Engineer: A phenylalanine stands out on one helix of this site, amid aliphatic and charged side chains. The target is a DUF465 domain-containing protein from Bacteria candidate phyla: MRSILRENNNFQKFSRYCEEKESIEKELNDLSISDGKKEDGKKEKLEKRLRHLKKEVSELAIILQNEIKLL

The starting minibinder is: SEEEEEESEEEESEENKQLMLNLIQMMYLQLVDAIIDEMKDILANPDELGEEDAEEELAAAQEQLKNAHKDREAMKAKIAAQ

Predicted starting complex, target first:
């Protein structure tokens, strides 16, 4: 059980990606609040990265859920 | 002294087992919530899917959302029964 959480490469990725996702969501929220002075390229780049992270997070979550079910 | 040590070790082992159970259950719910959020996003933004696979991906997302809700409620019920 402990090794599944700590040594599982997918869980480590899930944690990192969730942290990055949260950071990007915060940055996008800050950009939305500062509405009148946007770097459109930065917002578009962050939104593209966010879409990728959401997909990766969900795929990892499905894998990890199935691994826990098999315990 | 052996009995005292055994009793103390059993108490720590039982507390450790309970803590690990709680951590696993919390993590499971976190994983299921992440799945639910992503399936909701897919269903809310069908235009972001590829044209040829959109119907299959939407159907899969709906089924995954249904299963994740079922899994979430089952785990919540298990926790409440403890």
């Amino acid at each position: 059980m402990r090794s599944i959480l700590r040594e599982n490469n997918n869980f480590q990725k899930f944690s990192r990606y969730c942290e990055e996702k949260e950071s990007i969501e915060k940055e996008l929220n800050d950009l939305s609040i500062s509405d009148g002075k946007k770097e459109d390229g930065k917002k578009e780049k962050l939104e593209k990265r966010l879409r990728h992270l959401k997909k990766e997070v969900s795929e990892l979550a499905i894998i990890l859920q199935n691994e826990i079910k098999l315990l | 002294s052996e009995e005292e040590e055994e009793e103390s070790e059993e108490e720590e082992s039982e507390e450790n087992k309970q803590l690990m159970l709680n951590l696993i259950q919390m993590m499971y719910l976190q994983l299921v919530d992440a799945i639910i959020d992503e399936m909701k996003d897919i269903l809310a933004n069908p235009d972001e899917l590829g044209e040829e696979d959109a119907e299959e991906e939407l159907a899969a997302a709906q089924e995954q959302l249904k299963n994740a809700h079922k899994d979430r409620e089952a785990m919540k019920a298990k926790i409440a029964a403890q």

How do they meet?

Analyst: Every structure and outcome here is computed, with no experiment behind it. Along the binder's first helix, Q30, L31 and A34 gather around target F14, while M27, Y28 and I35 extend the packing. Binder D41, and D71 on the second helix, pair with target lysines.

Engineer: What happens to the binder with Y to D at position 28 and E to W at position 38?

Analyst: The calculation strongly disfavors that mutant. Y28 lay against target Q65 and I68, hydrogen bonding to the former, and E38 touched target S58. No reliable pose emerges, so lost aromatic packing and added bulk are both possible causes.

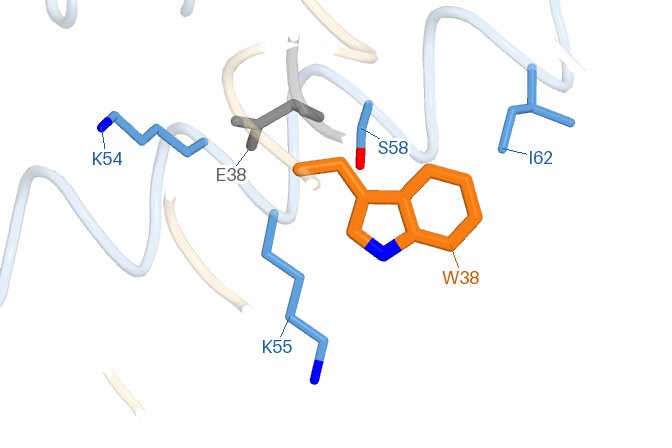
E to W at position 38 near target K54, K55, S58 and I62, with the old side chain gray, the new orange and target residues blue. Here and below, any dashes link polar atoms that lie close in one sampled model; the text follows the consensus of the predictions, so the two can differ.

Engineer: And M to T at position 27, with D to E at position 71?

Analyst: It is disfavored. M27 covered target L5 and F11, while D71 engaged target Q65 and K69. The mutant's placement is uncertain, and neither swap can be singled out.

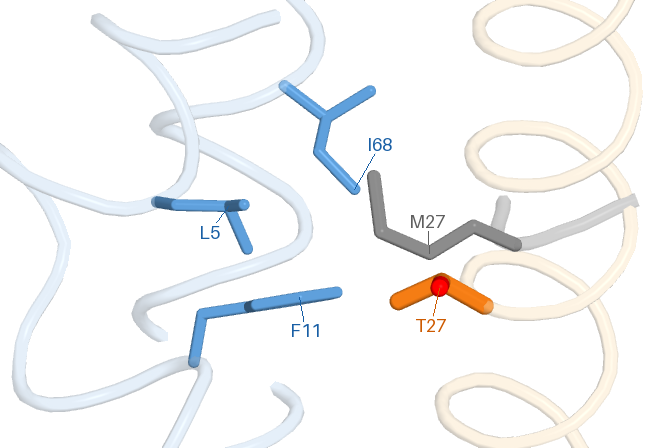
M to T at position 27, beside target L5, F11 and I68.

Engineer: Suppose M to T at position 27 comes with L to V at position 29?

Analyst: That pair is heavily disfavored, with no dependable pose. L29 had no lasting target contact. Two beta-branched residues so close together might strain the first helix.

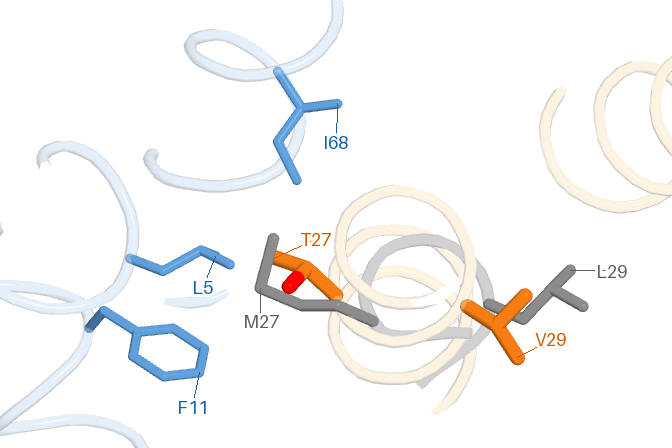
M to T at position 27 and L to V at position 29, with target L5, F11 and I68.

Engineer: What about I to T at position 24 and L to D at position 31?

Analyst: The calculation comes down hard against it and cannot place the binder reliably. I24 touched target M1, and L31 sat among target F14, A61 and L64. Burying a carboxylate there is probably costly, though the swaps are not separated.

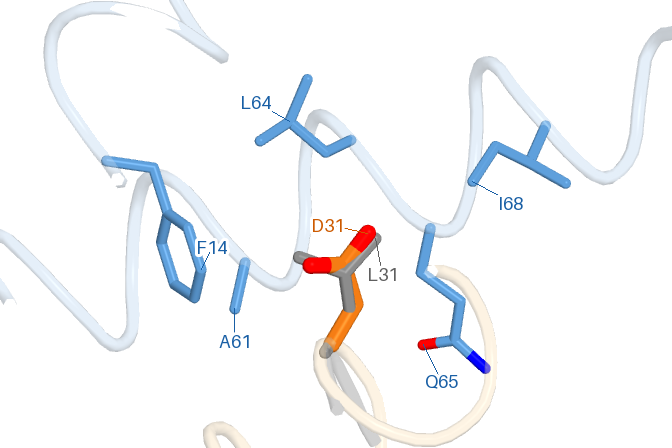
L to D at position 31, facing target F14, A61 and L64.

Engineer: I to M at position 24, plus Y to K at position 28?

Analyst: Disfavored, and the docking is unclear. Lysine may replace the ring poorly against target I68, and it brings positive charge near target K69. Methionine could also contribute.

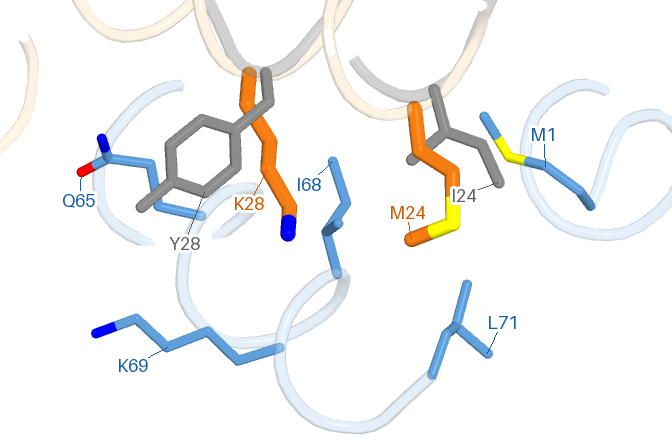
Y to K at position 28 and I to M at position 24, with target M1, Q65, I68 and K69.

Engineer: How about E to V at position 38 and D to E at position 71?

Analyst: The calculation is about indifferent, so the starting design remains the parent. The binder shifts, bringing V38 onto target V57. E71 keeps the salt bridge to target K69, but both it and Y28 lack the former hydrogen bonds to target Q65. A new bridge from D41 to target K21 may partly compensate.

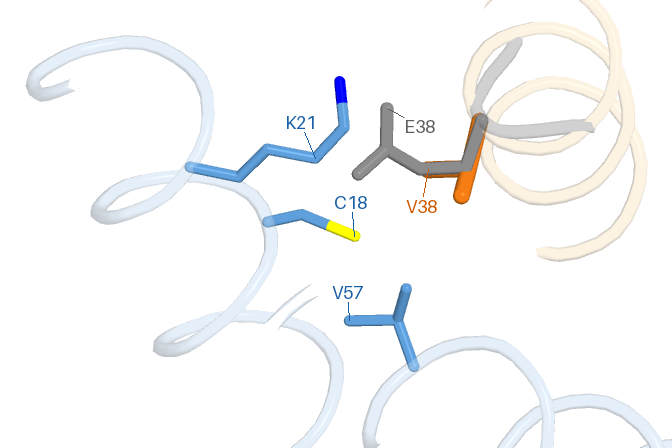
E to V at position 38, near target C18, K21 and V57.

Engineer: Take S to G at position 8 and L to E at position 23.

Analyst: This mutant is favored and becomes the parent. Position 8, in a loop, has no persistent target contact either way. L23 had none either, but E23 reaches from the first helix to form a salt bridge with target R6. That pairing is a plausible reason, although glycine's share is unknown.

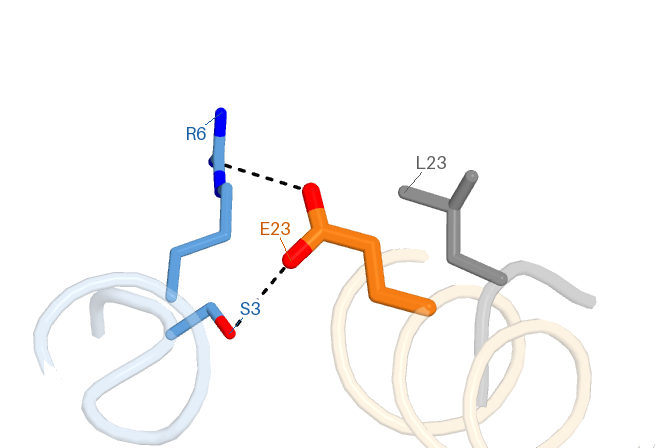
L to E at position 23, beside target S3 and R6.

Engineer: What of E to D at position 23 with I to L at position 35?

Analyst: It is strongly disfavored, without a trustworthy pose. The shorter aspartate may struggle to reach target R6, and leucine branches differently from the isoleucine that rested on target A61 and I62.

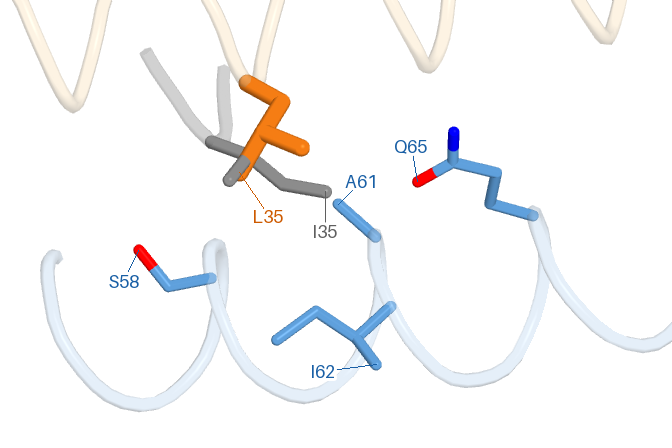
I to L at position 35, with target S58, A61, I62 and Q65.

Engineer: And I to F at position 35 alone?

Analyst: The calculation sharply disfavors it. No clear binding arrangement results, which suggests that the surface at target A61 and I62 accommodates a rigid ring poorly.

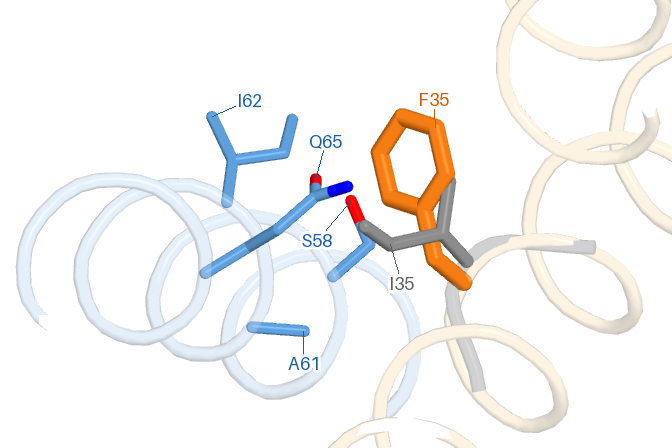
I to F at position 35, opposite target A61 and I62.

Engineer: I to A at position 24, together with I to L at position 35?

Analyst: Heavily disfavored, with the pose unresolved. In this parent I24 only grazes target L5 and I68. Both mutants carrying L35 fare badly, which casts suspicion on leucine without isolating it.

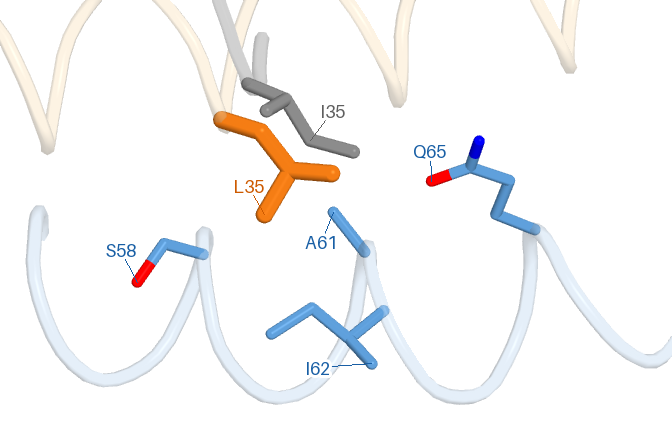
I to L at position 35, near target A61 and I62.

Engineer: What does E to H at position 38 do?

Analyst: It is strongly favored by the calculation and joins the parent. Glutamate lay against target K54 and S58. Histidine keeps both, adds target K55 and hydrogen bonds to S58. Elsewhere, L31 gains target Q65 and D37 pairs with target K21, while D71 loses its bridge to target K69. A compact polar ring seems to fit here better than an acid, despite the nearby lysines.

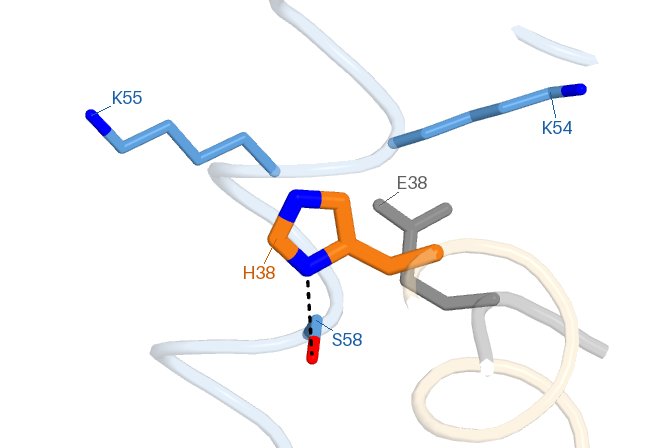
E to H at position 38, among target K54, K55 and S58.

Engineer: Consider Y to F at position 28 and D to E at position 71.

Analyst: The calculation strongly disfavors them. F28 retains target Q65 and I68 and adds K69, with which E71 also forms a salt bridge. Binder M20 loses target R2, but the contacts hardly explain so large a drop.

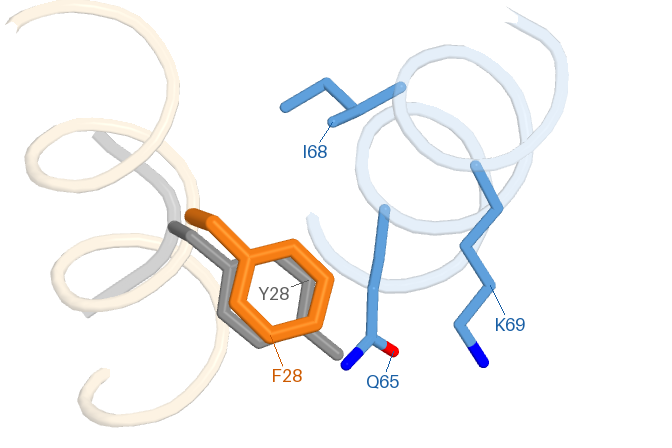
Y to F at position 28, alongside target Q65, I68 and K69.

Engineer: E to N at position 2?

Analyst: That is essentially neutral, and the parent stays. Neither side chain at this loop position keeps in touch with the target.

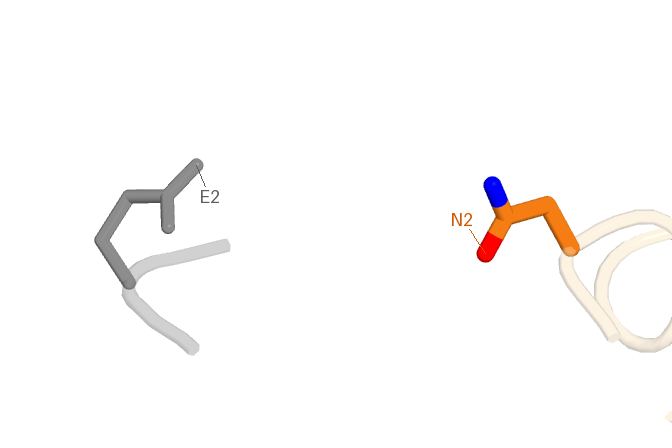
E to N at position 2, with no target residue near enough to draw.

Engineer: How does I to M at position 35 fare?

Analyst: It is greatly disfavored. Methionine still meets target A61 and I62 and even adds Q65, so lost contacts are not the explanation. Isoleucine's compact branched shape may fit better than a flexible chain.

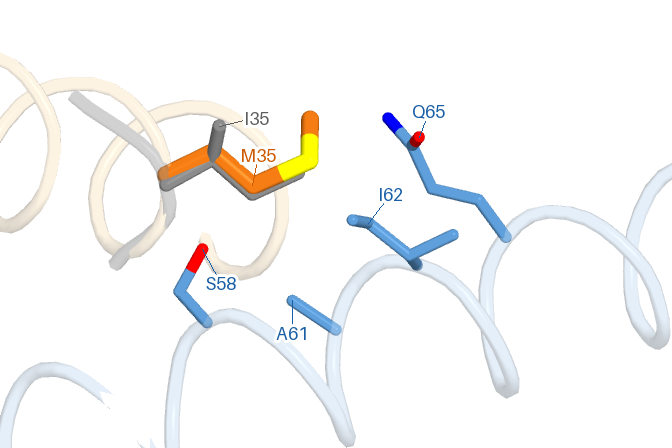
I to M at position 35, beside target A61, I62 and Q65.

Engineer: And L to N at position 31?

Analyst: The calculation weighs heavily against it, leaving the pose in doubt. Leucine nestled among target F14, A61, L64 and Q65. Asparagine is similar in size, but its amide would probably give up water there without finding adequate partners.

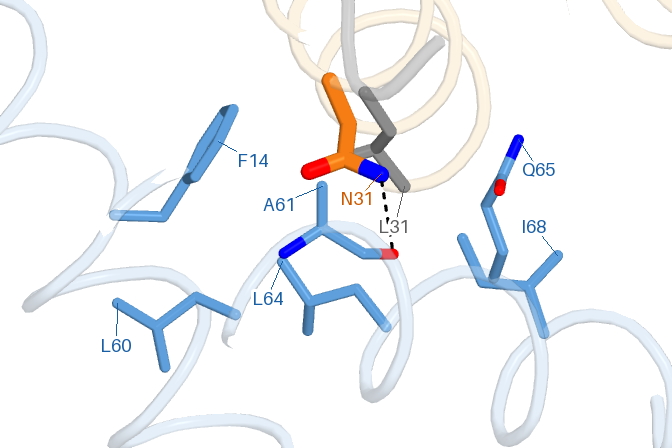
L to N at position 31, amid target F14, A61, L64 and Q65.

Engineer: What about M to T at position 27 with V to S at position 32?

Analyst: The calculation favors this mutant, and both swaps carry forward. T27 holds methionine's contacts with target L5 and F11. V32 merely brushed target Q65, whereas S32 hydrogen bonds to it. That glutamine also gains a backbone hydrogen bond with binder Y28 and loses its bond to binder D71. Since T27 appeared in disfavored mutants, serine may supply the gain, but it never appears alone.

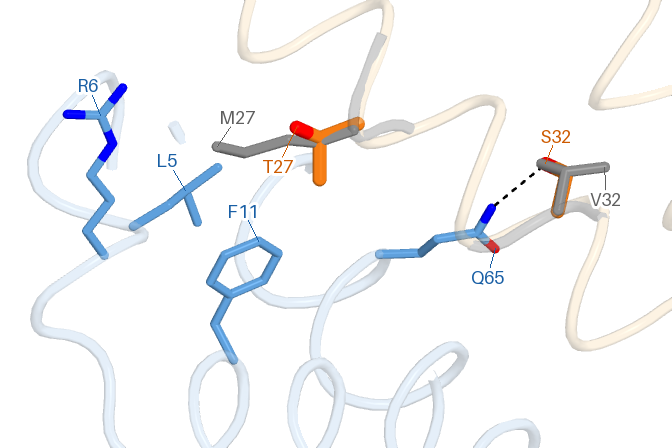
M to T at position 27 and V to S at position 32, with target L5, F11 and Q65.

Engineer: E to D at position 23, plus Q to W at position 64?

Analyst: Strongly disfavored, with no convincing placement. Shortening E23 may break its bridge to target R6. Binder Q64, on the second helix, had no regular target contact, though tryptophan there could disturb the binder itself.

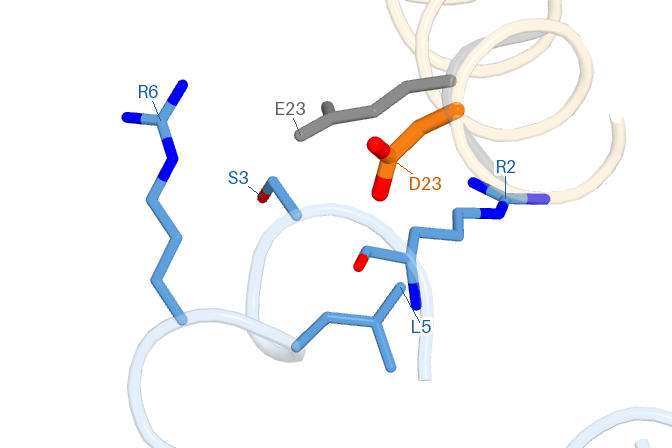
E to D at position 23, near target R2, S3, L5 and R6.

Engineer: Suppose we take A to E at position 34 and D to Y at position 41?

Analyst: That mutant is disfavored. The pose moves, and position 34 trades packing against target F14 for a salt bridge with target K21. Y41 finds no stable partner where aspartate bridged target R51 and K54, and binder D37 also loses K54. The new pairing apparently cannot repay those losses.

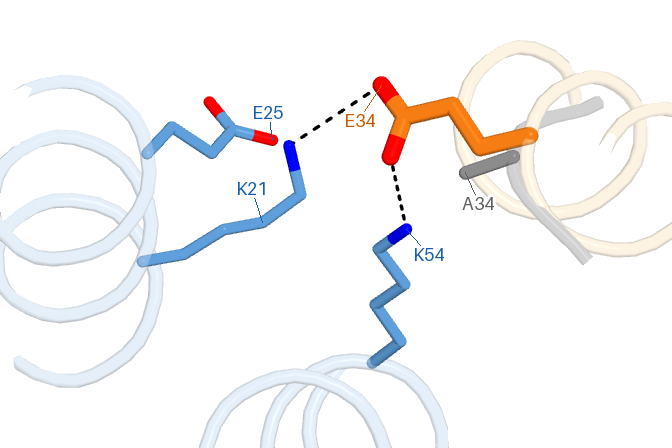
A to E at position 34, with target K21, E25 and K54.

Engineer: And L to F at position 31?

Analyst: It is sharply disfavored by the calculation. The ring keeps target F14, L64 and Q65 and reaches F11 and I68, but leaves A61. Being hydrophobic seems insufficient here without the appropriate shape.

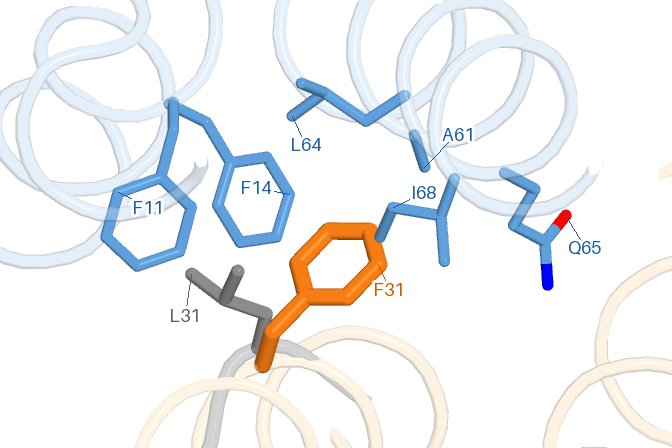
L to F at position 31, among target F11, F14, A61, L64 and I68.

Engineer: Which design comes out best overall?

Analyst: The one carrying G8, E23, T27, S32 and H38, which is strongly favored over the start and has a confidently predicted interface: SEEEEEEGEEEESEENKQLMLNEIQMTYLQLSDAIIDHMKDILANPDELGEEDAEEELAAAQEQLKNAHKDREAMKAKIAAQ

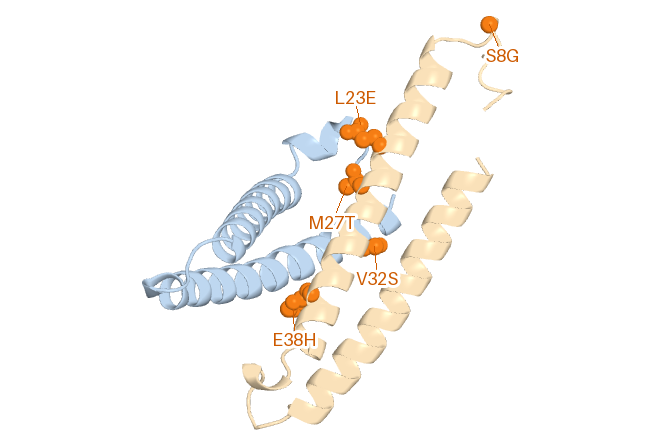
The final complex, with the target pale blue, the binder pale orange and side chains changed from the start as orange spheres.

Engineer: So what does this target want from a binder?

Analyst: The predictions favor a helix with a closely fitted aliphatic center: L31 against target F14, A61 and L64, and I35 against target A61 and I62. Beside it, Y28 covers target I68 and S32 hydrogen bonds to target Q65. Histidine at position 38, by target K54, K55 and S58, gives the clearest single gain. Acids flank this center, E23 facing target R6 and D41 facing target R51 and K54.

The predictions argue against polar or aromatic replacements at position 31, and phenylalanine or methionine at 35. With less certainty, because the swaps come in pairs, they also discourage leucine at 35, shortening E23, and replacing Y28 or D41.